# Mutating an antibody Fv against LSm3

The target is U6 snRNA-associated Sm-like protein LSm3.

Target sequence: QQQTTNTVEEPLDLIRLSLDERIYVKMRNDRELRGRLHAYDQHLNMILGDVEETVTTIEIDEETYEEIYKSTKRNIPMLFVRGDGVVLVAPPLRVG

Starting Fv, numbered sequentially along each chain: VH: EVQLVESGGGLVQPGGSLRLSCAASGFKSPKGASNWVRQAPGKGLEWVGQIRLELLKLTTHYAESVKGRFTISRDDSKNSLYLQMNSLKTEDTAVYYCARETTDPSLLGYYWGQGTTVTVSS VL: DIVMTQTPLSLSVTPGQPASISCKSSQSLVDEFGFTFLNWVLQKPGQSPQRLIYEVSRRDSGVPDRFSGSGSGTDFTLKISRVEAEDVGVYYCMQDLKLITFGQGTKLEIK

The two are predicted to dock like this:
Amino acid sequence: QQQTTNTVEEPLDLIRLSLDERIYVKMRNDRELRGRLHAYDQHLNMILGDVEETVTTIEIDEETYEEIYKSTKRNIPMLFVRGDGVVLVAPPLRVG
Amino acid sequence: EVQLVESGGGLVQPGGSLRLSCAASGFKSPKGASNWVRQAPGKGLEWVGQIRLELLKLTTHYAESVKGRFTISRDDSKNSLYLQMNSLKTEDTAVYYCARETTDPSLLGYYWGQGTTVTVSS
Amino acid sequence: DIVMTQTPLSLSVTPGQPASISCKSSQSLVDEFGFTFLNWVLQKPGQSPQRLIYEVSRRDSGVPDRFSGSGSGTDFTLKISRVEAEDVGVYYCMQDLKLITFGQGTKLEIK
């Protein structure tokens, strides 16, 4: 008995169910995106809207040799994301 | 255009029952959460409960003050949300609102009905 | 339960002047992926509630840009840069990370 559009039977069904929702996207280059999913394809190319981009860089403190993490954020009204750079896609975690 | 309309309020004695309805129109998707929120006379907003479709799973949650007495259901074929209220108490007297978030980009927002009044008194 | 505490509970403002409302949650409203589930809701006299802001600072459609939200973690602020007569009503902060909890409300009046 095969469920149609309301079941998770393939990995992309989770992305399909996230259409028009705000999602978290982790990119390979220490870039994180939080935006509304407008469109996607089978390769995880995505169109995101109202995006908050966070880029994290690592600097080494020359005195202590400790890693220092610095993040910069920017807002992007609309963004095309190539699927081959995507590591993780997640919906917000809430119960309410 | 999106619209929510509550109905079914009225005067009822303590221990009685009422069923509230919330008719929805203009929504394009059944997913997300639908909530009942109430407001006692002269008081603030109080969440009553919700029914949510999340990752293909339908769940209900209730405020502790109504758990066991109130039941939320929905009928997607009629675009309707229901609140069955049993064992009513005078402290349940309030205006009851249904509220629902839409994910449709052209209608993005959080929508509330006009409310329906429930009065529980002898 | 996450408790939401607003201050002040009442505010009287001359038209054209700024207003600021504070909201504090008993627990962080940030989820594992960095989303913050803090909303502001306005109920004008005789009307149903309406959401103004979601995710701390994101305005709903049609909400004037004189409304701005800020904050992080457990401390949040709603600001109205220039209060207008139509802004009268009761403002609630609302969390929707774990179920839904409202603050007590802040009544805004024009003097």
């Amino acid at each position: 008995q095969q469920q149609t559009t309301n079941t998770v039977e393939e990995p992309l069904d989770l992305i399909r169910l996230s259409l028009d929702e705000r999602i978290y996207v982790k990119m390979r280059n220490d870039r994180e995106l939080r935006g509304r999913l407008h469109a996607y394809d089978q390769h995880l190319n995505m169109i995101l809207g109202d995006v908050e981009e966070t880029v994290t860089t690592i600097e080494i403190d020359e005195e202590t040799y400790e890693e220092i993490y610095k993040s910069t954020k920017r807002n992007i009204p609309m963004l095309f994301v190539r699927g081959d750079g995507v590591v993780l896609v997640a919906p917000p975690l809430r119960v309410g | 255009e999106v619209q929510l309309v509550e109905s079914g309020g009225g005067l009822v004695q303590p221990g009685g029952s009422l069923r509230l309805s919330c008719a929805a129109s203009g929504f394009k998707s059944p997913k997300g959460a639908s909530n009942w929120v109430r407001q006692a006379p002269g008081k603030g907003l109080e969440w009553v409960g919700q029914i949510r479709l999340e990752l293909l799973k339908l769940t209900t949650h209730y405020a502790e003050s109504v758990k066991g007495r109130f039941t939320i259901s929905r009928d997607d074929s009629k675009n309707s949300l229901y609140l069955q209220m049993n064992s009513l108490k005078t402290e349940d007297t309030a205006v009851y609102y249904c509220a629902r978030e839409t994910t449709d980009p052209s209608l993005l927002g959080y929508y509330w009905g006009q409310g329906t009044t429930v009065t529980v008194s002898s | 339960d996450i408790v939401m505490t607003q201050t002040p509970l009442s505010l009287s403002v001359t038209p054209g002047q700024p207003a600021s409302i504070s909201c504090k949650s008993s627990q962080s409203l940030v989820d594992e992926f960095g989303f913050t589930f803090l909303n502001w809701v306005l109920q004008k006299p005789g009307q149903s509630p309406q959401r103004l802001i979601y995710e701390v600072s994101r305005r709903d459609s049609g909400v004037p840009d004189r409304f701005s939200g800020s904050g992080s973690g457990t401390d949040f602020t709603l600001k109205i840069s220039r209060v207008e007569a139509e802004d009268v009503g009761v403002y609630y902060c609302m969390q929707d990370l774990k179920l839904i909890t409202f603050g007590q409300g802040t009544k805004l009046e024009i003097k």

All structures and binding outcomes here are computer predictions, not measurements.

## Round 1

Light-chain F35L+R58Y is predicted to be very unfavorable for binding and is not kept. In the starting design, light-chain F35 lies against target R22, I23, Y24, R34 and P92, while light-chain R58 touches target R22 despite their shared charge. The mutant cannot be placed reliably, so neither mutation can be singled out.

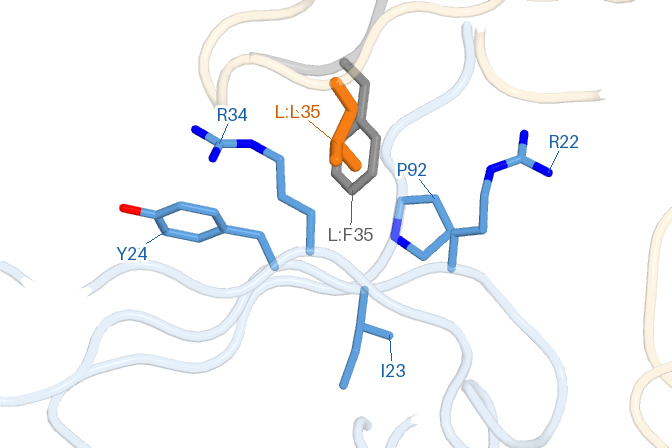
Light-chain F35L near target R22, Y24 and P92, with the old side chain gray, the new one orange and target residues blue. In every panel, a dashed line is a polar contact in that particular model; only those that persist from model to model count as bonds in the text.

## Round 2

The predicted effect of light-chain F37Q+L97F is that binding gets much weaker. Originally, light-chain F37 rests on P92, L93 and R94 of the target's C-terminal tail, and light-chain L97 pairs its backbone with target V95. Losing the ring at 37 may be costly, but the modelled complex is too uncertain to tell. The starting design remains the current lead.

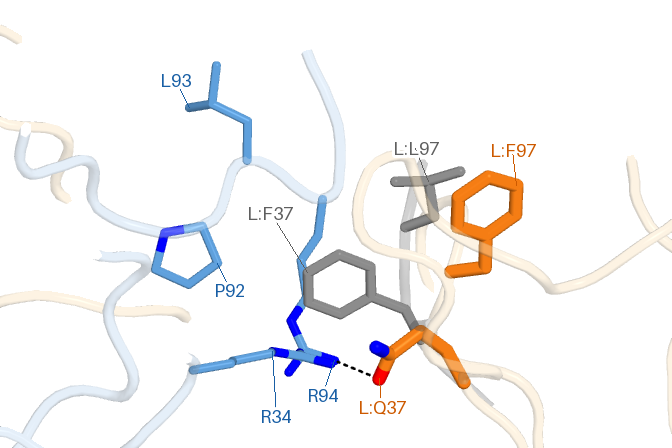
Light-chain F37Q+L97F near target P92, L93 and R94.

## Round 3

Light-chain F33Y+L97Y is predicted to make a better binder, and it becomes the current lead. Light-chain Y33 preserves the packing against target Y24, A90 and L93 and the backbone hydrogen bond to target R34. Light-chain Y97 keeps the pairing with target V95 and adds contact with target R94. An aromatic ring against arginine could explain the gain, though neither mutation is tested alone.

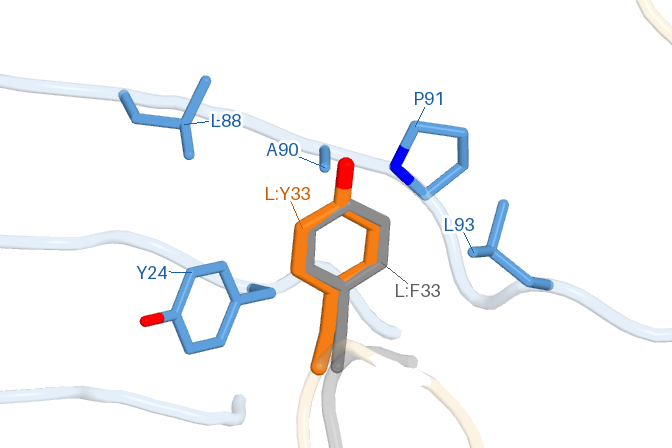
Light-chain F33Y near target Y24, A90 and L93.

## Round 4

With heavy-chain T103D and light-chain Y33F+G34R+I100E, the Fv is expected to bind less tightly, so the lead stands. Heavy-chain D103 loses threonine's hydrogen bond to the target D20 backbone and brings negative charge to an acidic patch. Light-chain R34 forms a salt bridge with target E32 but sits near the positive target R34. Light-chain E100 loses isoleucine's contact with target G96. Any of these could contribute.

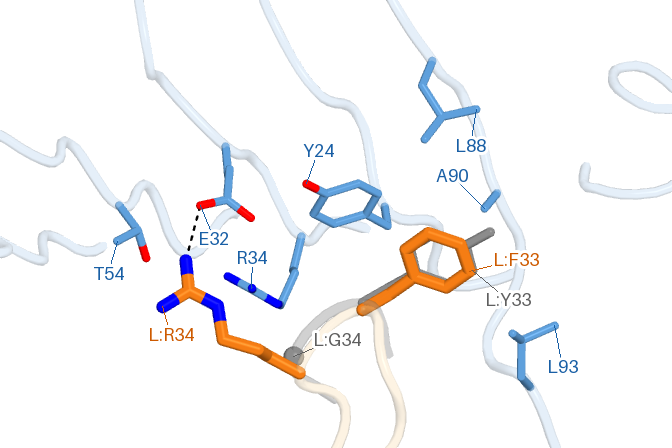
Light-chain Y33F+G34R near target Y24, E32 and R34.

## Round 5

The model suggests that heavy-chain K31F with light-chain Y33F+F37Y+Y97L severely hinders recognition, and none is kept. In the lead, heavy-chain K31 hydrogen-bonds to the backbone of target L17 and L19, which a phenylalanine side chain cannot do. Both round 3 mutations are also undone. With no dependable structure for this variant, the cause stays open.

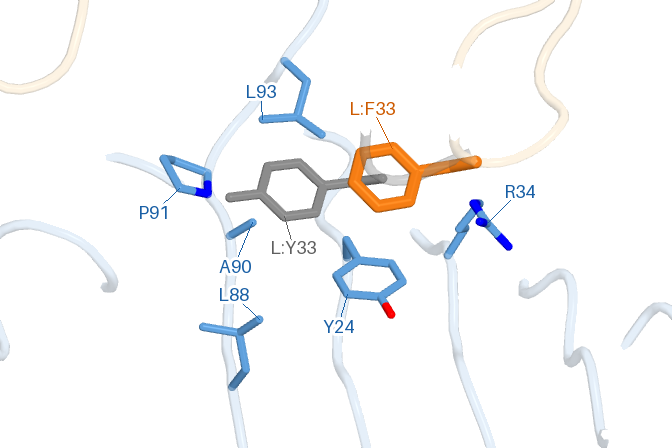
Light-chain Y33F near target Y24, A90 and L93.

## Round 6

Heavy-chain T103H with light-chain K98G is computed to favor binding and becomes the current lead. Heavy-chain H103 hydrogen-bonds to target E21, replacing threonine's bond to the D20 backbone. Light-chain 98 only grazes the tail, before and after.

Elsewhere, light-chain D96 gains a backbone hydrogen bond to target R94, while heavy-chain E101 loses its salt bridge to that arginine. Glycine may let its loop settle differently around the tail.

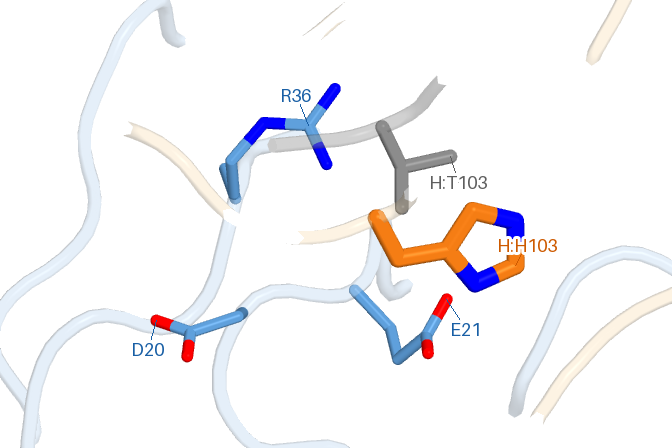
Heavy-chain T103H near target D20 and E21.

## Round 7

After heavy-chain H103T with light-chain L99P, predicted binding is neither stronger nor weaker, and the lead is unchanged. Threonine moves the hydrogen bond from target E21 back to the D20 backbone, and proline touches target G96 as leucine did. This hints that histidine alone does not explain round 6.

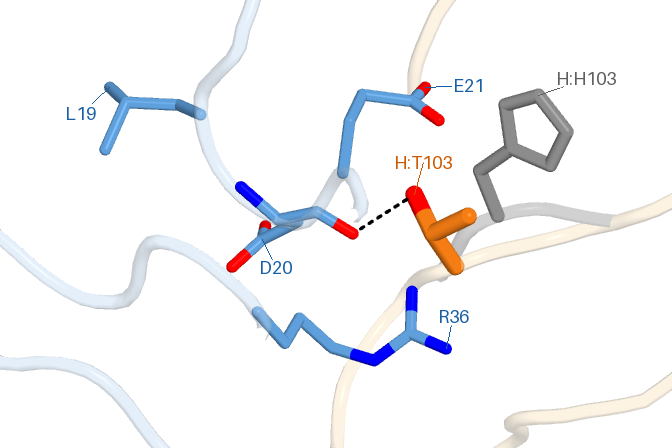
Heavy-chain H103T near target D20 and E21.

## Round 8

Heavy-chain H103T+P105R is modelled as a neutral change and is not carried forward. Where proline rested on target D20, arginine makes a salt bridge, and it also hydrogen-bonds to target H38. Meanwhile, histidine's bond to target E21 goes, and heavy-chain L108 leaves target R36. New polar contacts need not bring a net gain.

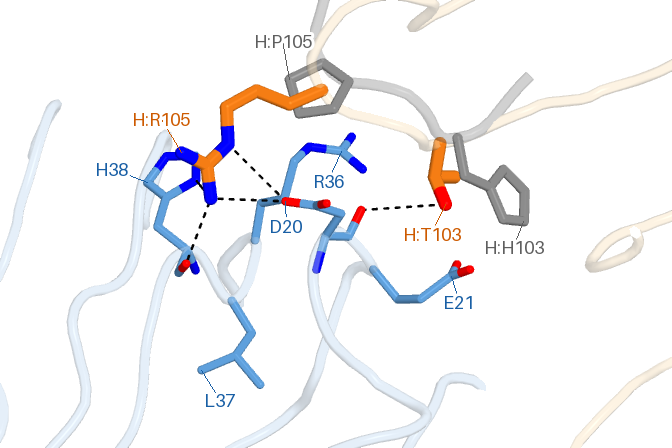
Heavy-chain H103T+P105R near target D20, E21 and H38.

## Round 9

With heavy-chain L56G+P105R+S106E and light-chain E32I, the Fv is predicted to bind more tightly, making this the current lead. Heavy-chain G56 exchanges side-chain packing on target N6 for a hydrogen bond between backbones. Heavy-chain R105 gives up proline's contact with target D20, lies against R36 and H38, and hydrogen-bonds to H38. Heavy-chain 106 still has no lasting contact.

Light-chain I32 touches target L93 as glutamate did, plausibly a better match for that hydrophobic side chain. The credit cannot be divided among the four.

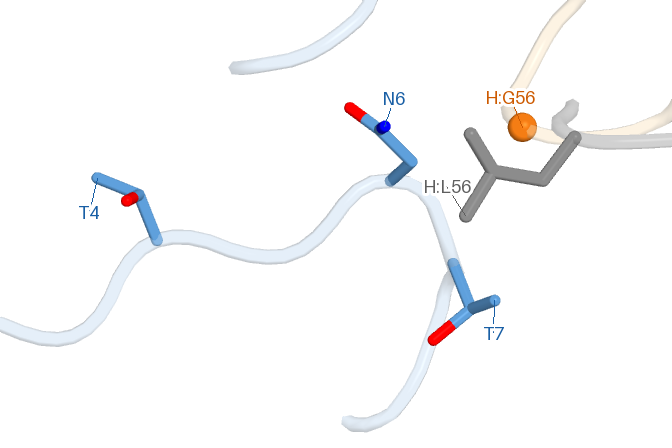
Heavy-chain L56G near target N6 and T7.

## Round 10

Light-chain D31T+I32E+Y33W+R58Y is expected to weaken binding greatly, so the lead holds. Light-chain T31 shifts a hydrogen bond from the backbone of target L93 to that of P92, and light-chain E32 only brushes L93. The bulkier tryptophan additionally reaches target L88, while light-chain Y58 leaves target R22 for D50 and N75.

Light-chain Y97 also loses its packing on target R94, suggesting a disturbed fit around the tail. Separating the two like-charged arginines does not rescue this combination.

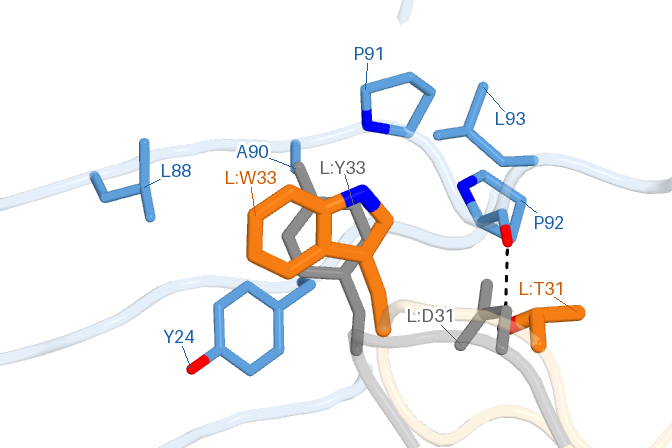
Light-chain D31T+Y33W near target Y24, L88, P92 and L93.

## Round 11

Heavy-chain G56L with light-chain G34H is computed to give a worse binder and is dropped. Leucine touches target N6, T7 and V8 but loses glycine's backbone bond to N6, and heavy-chain R105 loses its hydrogen bond to target H38. Histidine, like the glycine it replaces, hardly reaches target R34. Either glycine may allow a backbone shape that larger residues resist.

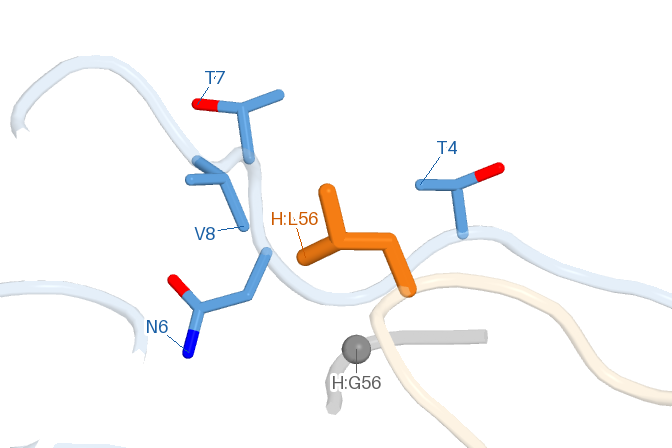
Heavy-chain G56L near target N6, T7 and V8.

## Round 12

Modelling suggests that heavy-chain K31Q with light-chain Y33N greatly impairs recognition, leaving the lead in place. Glutamine loses lysine's bonds to the backbone of target L17 and L19. Asparagine gains a bond to the target P91 backbone but gives up packing on A90 and L93. Light-chain D31 and I32 also stop packing against L93, so two separate patches seem to suffer.

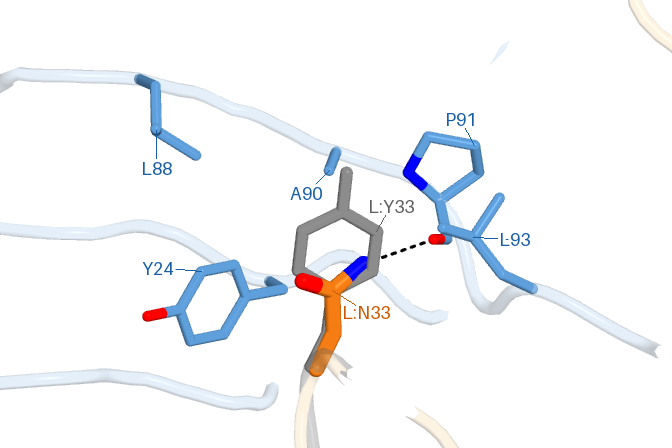
Light-chain Y33N near target Y24, A90, P91 and L93.

## Round 13

Light-chain F35W+D96N is predicted to be strongly unfavorable and is not kept. Asparagine retains the backbone hydrogen bond to target R94 but cannot make aspartate's salt bridge. Tryptophan keeps most of phenylalanine's neighbors but loses target Y24. The missing charge, the larger ring or both could be responsible.

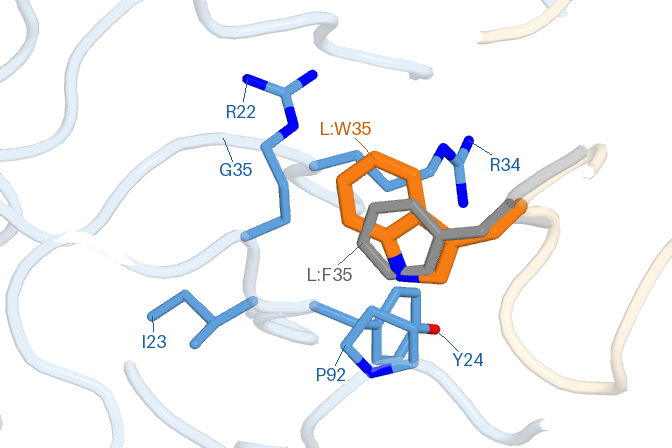
Light-chain F35W near target R22, Y24 and P92.

## Round 14

Heavy-chain H103R+R105G with light-chain I32V+Y33L makes predicted binding much weaker, so the lead stays. Heavy-chain R103 gains a salt bridge with target E21, but heavy-chain G105 loses the contacts with target R36 and H38. The shorter valine scarcely reaches target L93. Leucine keeps tyrosine's partners, so the contacts do not show whether losing the ring matters.

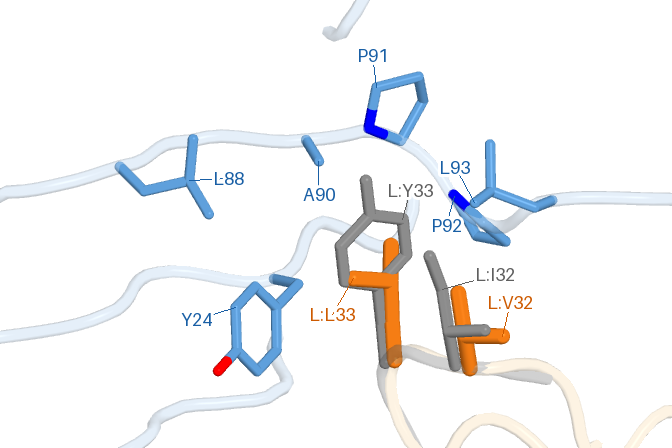
Light-chain I32V+Y33L near target Y24, A90 and L93.

## Round 15

Heavy-chain K31Y with light-chain G34Q is modelled as a far worse binder and is discarded. Tyrosine still touches target L17 but loses lysine's bonds to the L17 and L19 backbone and its contact with E21. Light-chain 34 remains marginal to the interface. Lysine's loss is the more visible explanation, although replacing glycine may also matter.

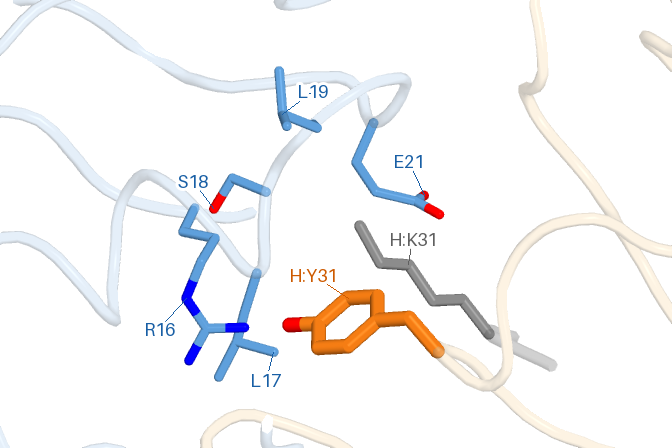
Heavy-chain K31Y near target L17, L19 and E21.

## What the predictions favor

The best design comes from round 9 and is predicted to bind far better than the start. It carries heavy-chain L56G+T103H+P105R+S106E and light-chain E32I+F33Y+L97Y+K98G.

Final Fv: VH: EVQLVESGGGLVQPGGSLRLSCAASGFKSPKGASNWVRQAPGKGLEWVGQIRLELGKLTTHYAESVKGRFTISRDDSKNSLYLQMNSLKTEDTAVYYCARETHDRELLGYYWGQGTTVTVSS VL: DIVMTQTPLSLSVTPGQPASISCKSSQSLVDIYGFTFLNWVLQKPGQSPQRLIYEVSRRDSGVPDRFSGSGSGTDFTLKISRVEAEDVGVYYCMQDYGLITFGQGTKLEIK

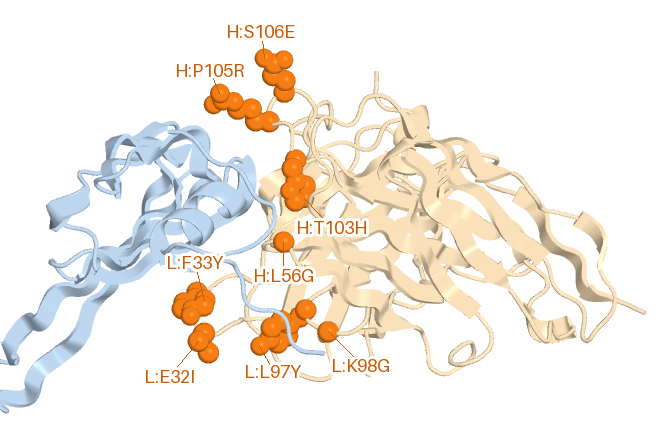
The final complex, with the target pale blue, the binder pale orange and side chains that differ from the start as orange spheres.

The predictions favor a light chain that holds the target's tail and neighboring strands. That means aromatic rings at light-chain 33, 35 and 37 against the surface formed by target Y24, A90, P92 and L93, with light-chain D31 and I32 beside L93. Target R94 is met by an acid at light-chain 96 and a tyrosine at 97.

On the heavy chain, they favor lysine at 31, donating hydrogen bonds to the target backbone, and histidine or threonine at 103 beside target D20 and E21. Heavy-chain G56 and R105 belong to the best combination, though R105 brings no net gain in round 8.

Every variant that replaces heavy-chain K31 or light-chain G34, F35, F37, R58 or D96 fares worse, as do those with tryptophan, asparagine or leucine at light-chain 33 or aspartate at heavy-chain 103. These are the changes to avoid first, bearing in mind that each appears only alongside other mutations.